# Editing a minibinder against a Pseudomonas DUF2513 protein

The target was a Pseudomonas protein containing DUF2513, a domain of unknown function, and the sequence used may cover only one domain of it.

Target sequence: MKRDNKLVFDVLAFIESTDTTYGPTLSEVLQAICSQRGVREGGDAEEVLIDRIIYHLDILETGNLVTQSADDMCDNDPEQIYYQLTWTGHDQLDALRMAGGFR

The site was strongly acidic. Its helices presented D44, E46, E47, D51, D58 and E61 alongside the hydrophobic L26, L30, I50 and I54. Strand residues Q68 and Y83 and a loop containing D75, D77, P78, E79 and I81 lay nearby.

Starting binder, 86 residues: SVERMIEKVERSVDNLLASVSPRIAFMIIARWLKRKGVNVDGLQEEFSRYLKEGGPSKEEAGRFLKPLFRRAIEAWDRRERRRRGQ

Every structure and binding outcome described here was computed, not measured. Each round edited the best binder so far, called the parent, and was judged against it.

## Round 1: R4K+V20I

R4K+V20I was predicted to destabilize the complex. Neither residue at binder position 4 held a steady contact. In the binder's loop, V20 had only grazed target S27 and Q31, while I20 rested against Q31. However, binder S19 lost its backbone hydrogen bond to that glutamine, and binder R23 and I28 lost contact with target I50 and L30, respectively. Neither edit could be blamed individually, and both were dropped.

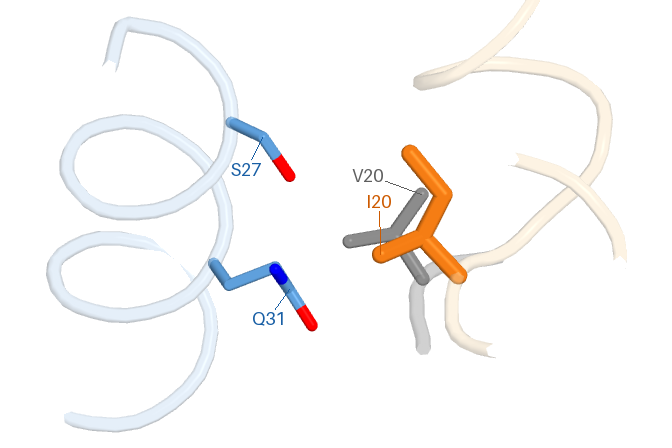
V20I beside target S27 and Q31, with the old side chain in gray, the new one in orange and target residues in blue. These views use one predicted model apiece and draw its polar contacts as dashes; the text follows the consensus of the predictions, so the two can differ.

## Round 2: Q44K

The modelled interface improved with Q44K. In the binder's third helix, the glutamine had hydrogen-bonded to target E47. Lysine lay against E47 and formed salt bridges with both it and target D51. A positive charge between these carboxylates plausibly suited this version of the interface better than a neutral amide. The edit entered the parent.

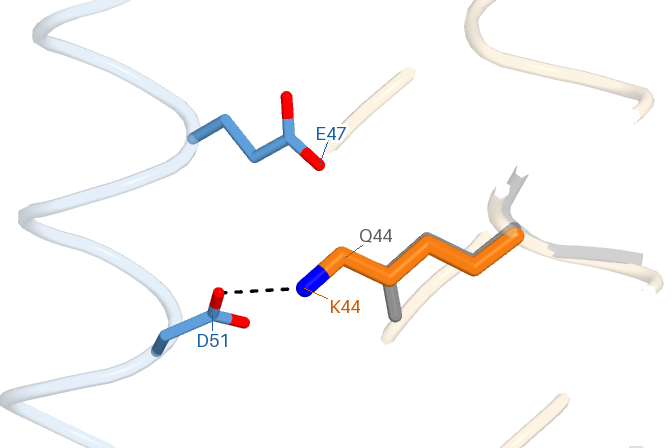
Q44K with target E47 and D51.

## Round 3: S12R+R35Q

S12R+R35Q was predicted to be very harmful. In the binder's first helix, S12 had touched target P78 and hydrogen-bonded to E79. Arginine formed salt bridges with target D77 and E79 instead, but binder R11 and N15 lost their own bonds to those residues. In the second helix, Q35 gave up R35's salt bridges to target D58 and E61.

The bulky R12 may have displaced its neighbors, although the edits were not separated. Both were discarded.

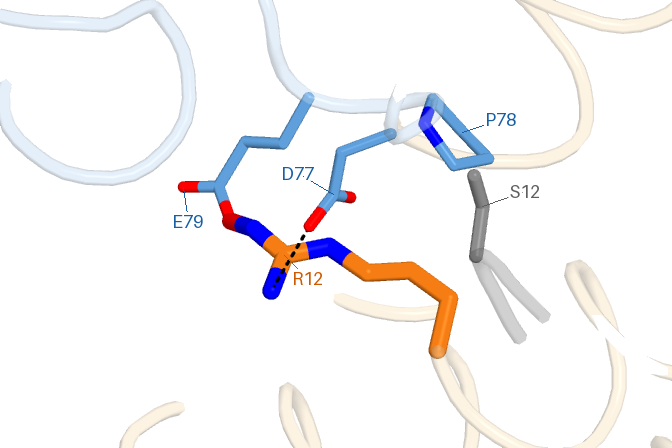
S12R with target D77, P78 and E79.

## Round 4: R31W

For R31W, the predicted effect was negative. In the binder's second helix, R31 had made a salt bridge with target D58 and hydrogen bonds with Q68 and Y83. Tryptophan leaned on target L26 and I81 and hydrogen-bonded to D58, but lost the other polar links, while binder R35 also let go of D58. The large indole may have fitted this partly polar spot poorly. The parent kept its arginine.

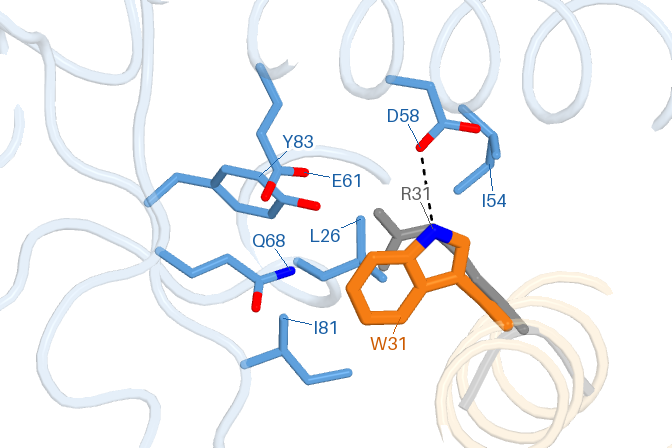
R31W among target L26, I54, D58, E61, Q68, I81 and Y83.

## Round 5: K8D

K8D was expected to reduce affinity. From the binder's first helix, K8 had formed salt bridges with target D75 and D77 and a hydrogen bond to the D75 backbone. Aspartate merely brushed target N76, and binder I29 lost contact with target P78. Repulsion between the new carboxylate and the acidic loop was a likely cause. The edit was rejected.

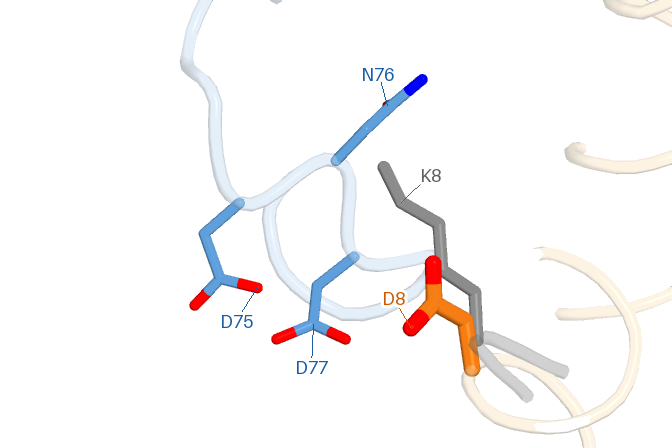
K8D near target D75, N76 and D77.

## Round 6: R31Y

R31Y was predicted to stabilize the complex. Tyrosine gave up arginine's salt bridge but hydrogen-bonded to target D58 and Q68, and its ring nestled against target L26, I54 and I81. Binder W32 also gained contact with target D77 and I81.

Tryptophan had brought similar gains for W32, so those could hardly explain the difference. More likely, the smaller phenol fitted better, reaching target I54 while keeping the bond to Q68. Y31 was carried forward.

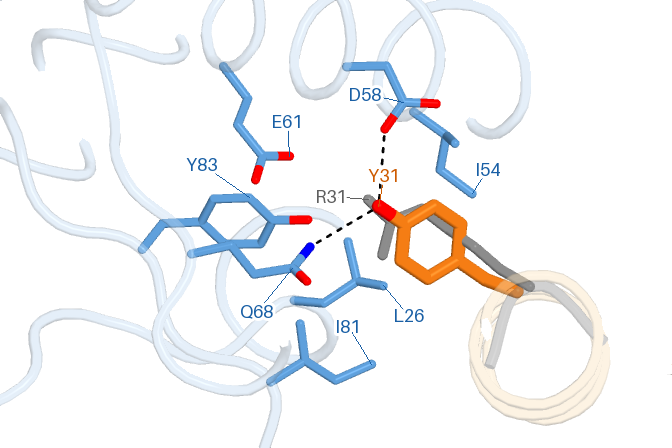
R31Y among target L26, I54, D58, E61, Q68, I81 and Y83.

## Round 7: N15T

N15T left the modelled interface about as good as before. In the binder's first helix, asparagine's hydrogen bond to target E79 gave way to a simple contact between threonine and the same residue. That bond seemed dispensable, but with nothing gained, N15 stayed.

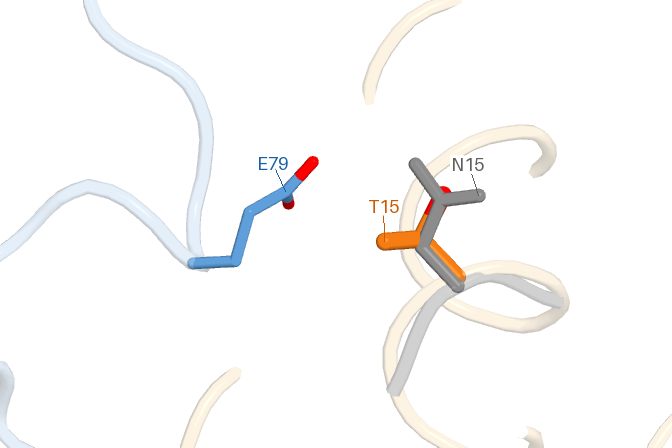
N15T beside target E79.

## Round 8: R35I

R35I was predicted to be harmless. In this parent, binder R35 formed salt bridges with target E61 and D71, whereas isoleucine only skimmed target Q68. The arginine's partners had shifted between models, suggesting that it was no fixed anchor. This cast some suspicion on S12R in round 3, though the parent and the replacement both differed. R35 was retained.

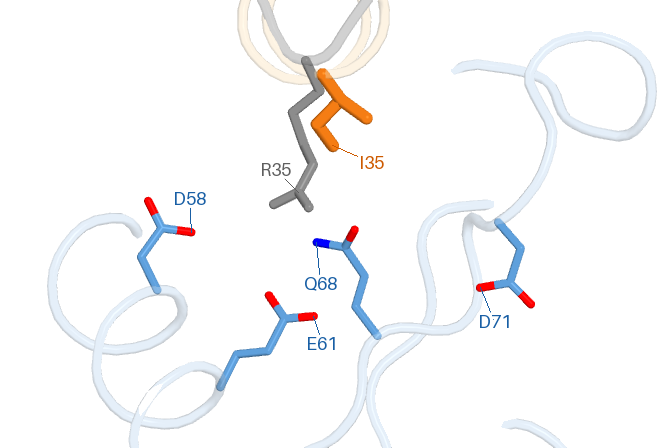
R35I near target D58, E61, Q68 and D71.

## Round 9: V20Y+I28T

V20Y+I28T was expected to enhance affinity. Where valine had hardly reached the target, Y20 spread from the binder's loop across target S27, E28 and Q31. In the second helix, T28 gave up isoleucine's contacts with target L26 and L30, kept P78 and gained a hydrogen bond to S27. Binder S19 regained its backbone bond to target Q31, while binder K44 let go of target E47.

A broad ring and a small hydroxyl-bearing side chain may both have suited the polar surface around target S27. They joined the parent together, so their separate contributions remained unknown.

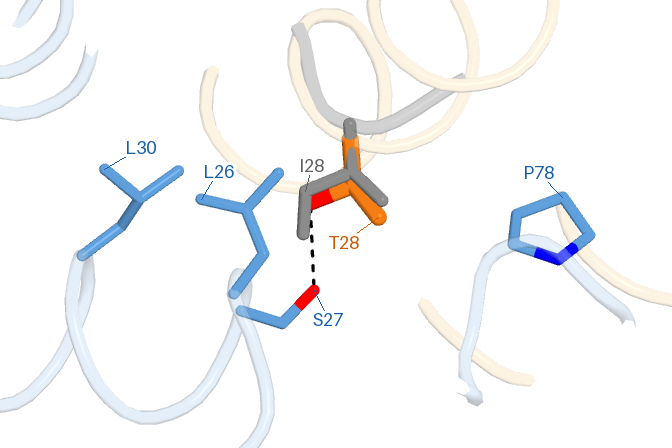
I28T with target L26, S27, L30 and P78.

## Round 10: K8P

The predicted effect of K8P was neutral. Binder K8 had bonded to target D75 and the backbone of N76, while proline made only glancing contact with that loop. Binder R4 also lost a salt bridge to target D75. Although the parent had changed since round 5, the comparison suggested that K8D had suffered more from adding negative charge than from removing lysine. K8 remained.

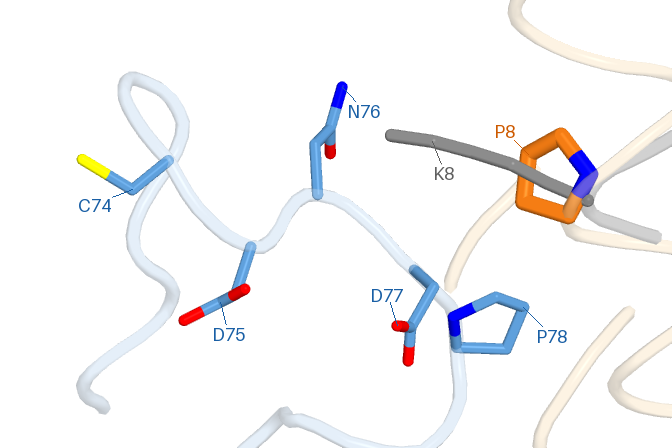
K8P beside the target loop from C74 to P78.

## Round 11: Y31T

With Y31T, expected affinity hardly changed. Threonine touched only target L26, giving up tyrosine's contacts with I54 and I81 and its hydrogen bonds to D58 and Q68. The contacts did not explain this tolerance, which showed that the ring was not essential to the prediction in this parent. Y31 was kept.

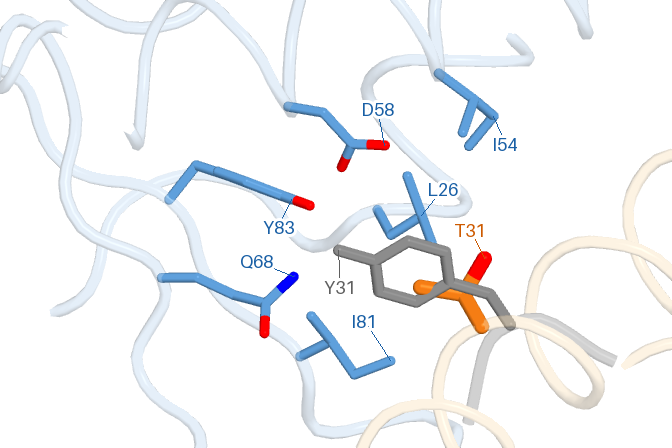
Y31T among target L26, I54, D58, Q68, I81 and Y83.

## Round 12: M27Y

M27Y was predicted neither to stabilize nor to destabilize the complex. In the binder's second helix, methionine had covered target I50 and I54. Tyrosine kept both, reached target E47 and hydrogen-bonded to D51, but binder I24 lost contact with I50. The gains and the loss may have cancelled, and the edit was not adopted.

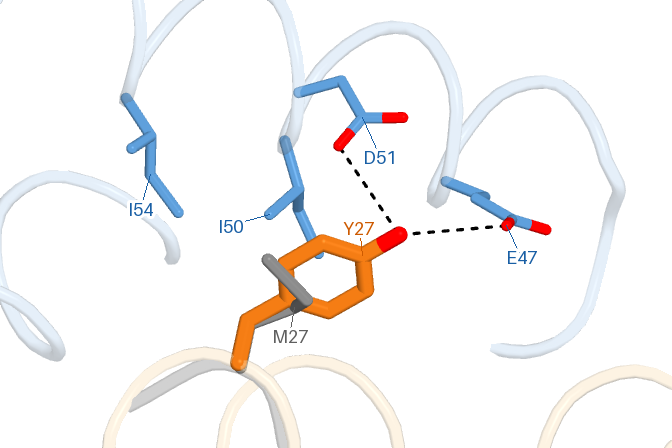
M27Y with target E47, I50, D51 and I54.

## Round 13: K52R

K52R made no real difference to the modelled interface. Either residue formed a salt bridge from the binder's third helix to target D44, as might be expected for two long, positive side chains. The parent kept lysine.

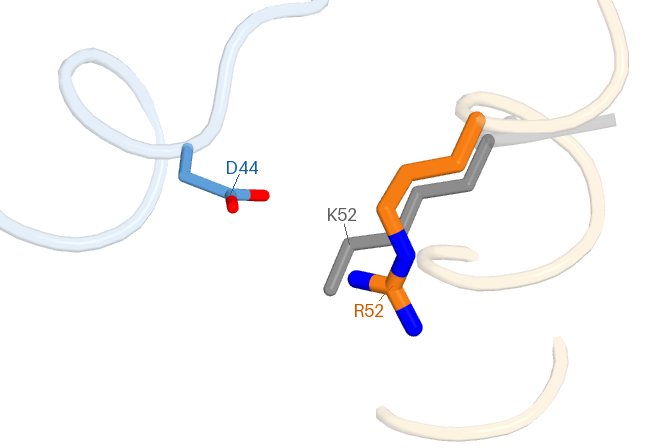
K52R opposite target D44.

## Round 14: R23Y

R23Y was predicted to be neither helpful nor harmful. Early in the binder's second helix, R23 had formed salt bridges with target E46 and E47 and a hydrogen bond to the G43 backbone. Tyrosine instead lay along target E47 and I50 and hydrogen-bonded to D51. These contacts apparently made up for the lost charge pairing, but R23 stayed.

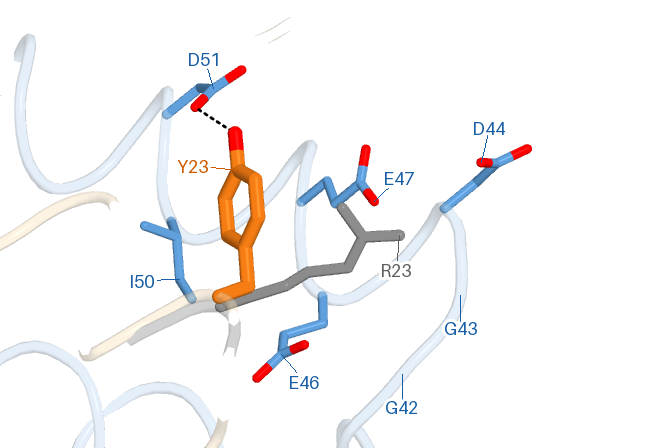
R23Y near target G43, E46, E47, I50 and D51.

## Round 15: W32I

W32I was expected to leave affinity roughly unchanged. From the binder's second helix, tryptophan had covered target N76, D77, P78 and I81, with a hydrogen bond to N76. Isoleucine touched target E79 and I81, and binder S12 and N15 lost their hydrogen bonds to E79. Small contact gains elsewhere did not clearly explain why this cost so little. W32 was retained.

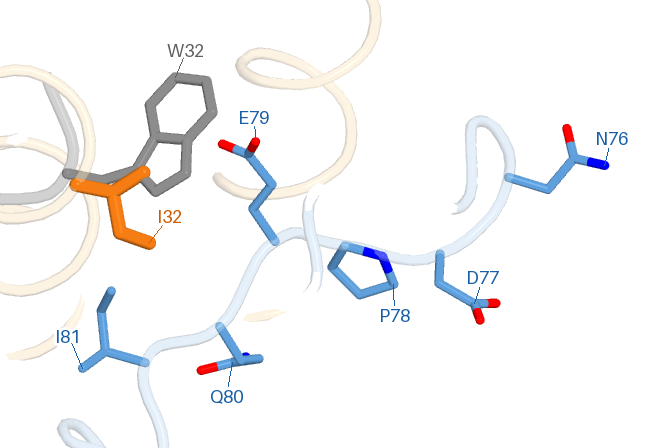
W32I beside the target loop from N76 to I81.

## Round 16: K44Q+A61V

For K44Q+A61V, the predicted effect was negligible. Binder position 61, in the fourth helix, had no lasting target contact with either residue. Binder Q44 replaced lysine's salt bridge to target D51 with hydrogen bonds to E47 and D51. Lysine had already lost its bridge to E47, which may have narrowed its earlier advantage, though A61V could have masked a cost. Neither edit was kept.

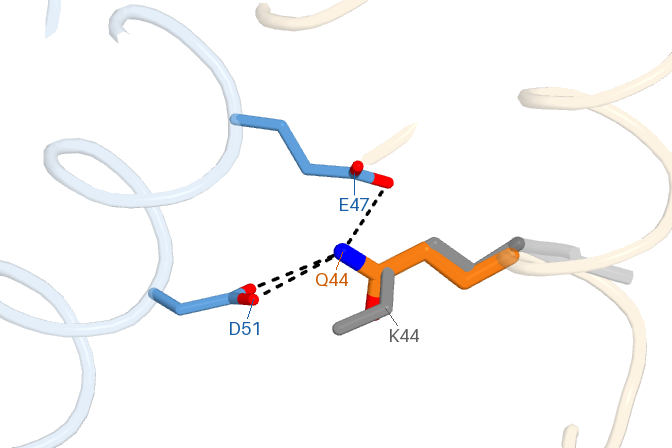
K44Q with target E47 and D51.

## Round 17: M27F

The modelled interface neither improved nor deteriorated with M27F. Phenylalanine kept methionine's contacts with target I50 and I54 and added E47 and D51, while binder I24 again lost I50. As with tyrosine, the ring seemed mainly to redistribute contacts. M27 stayed.

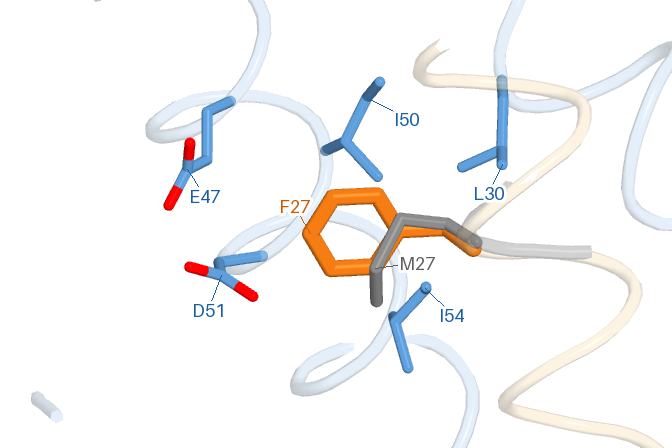
M27F among target L30, E47, I50, D51 and I54.

## The final design

The best design came from round 9 and carried V20Y+I28T+R31Y+Q44K. It was predicted to bind far better than the starting design, and its interface was modelled with confidence.

Final sequence: SVERMIEKVERSVDNLLASYSPRIAFMTIAYWLKRKGVNVDGLKEEFSRYLKEGGPSKEEAGRFLKPLFRRAIEAWDRRERRRRGQ

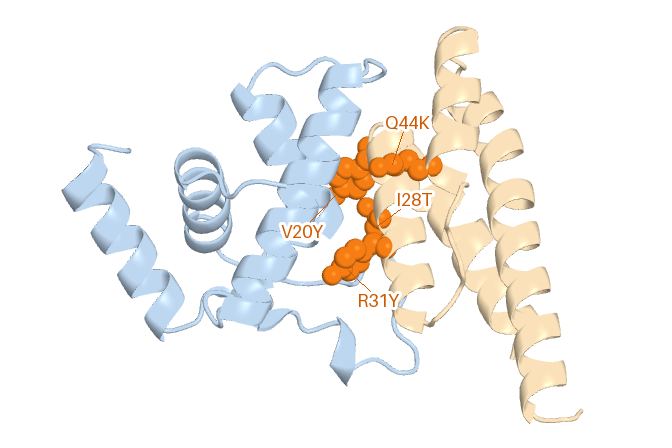
The whole final complex, with the target in pale blue, the binder in pale orange and side chains that differ from the start as orange spheres.

## What this target wants from a binder

The predictions favored a second helix that covered the target's hydrophobic residues while satisfying the polar groups around them. Binder I24 and M27 covered target L30, I50 and I54, and methionine or an aromatic ring served equally at 27. At binder position 31, tyrosine was preferred to arginine, with threonine later doing about as well. Binder Y20 and T28 were favored as a pair around target S27, and T28, I29 and W32 met target P78, although isoleucine could replace W32.

Around that center, the models favored positive charge selectively. Lysine at binder position 44, facing target E47 and D51, gave an early predicted gain, while lysine and arginine were interchangeable at 52. The salt bridges from binder positions 8, 23 and 35 could each be given up at little predicted cost.

The predictions argued against aspartate at binder position 8, tryptophan at 31, and the pairs R4K+V20I and S12R+R35Q. Extra salt bridges or larger side chains did not reliably help, and they were best judged together with the contacts their neighbors lost.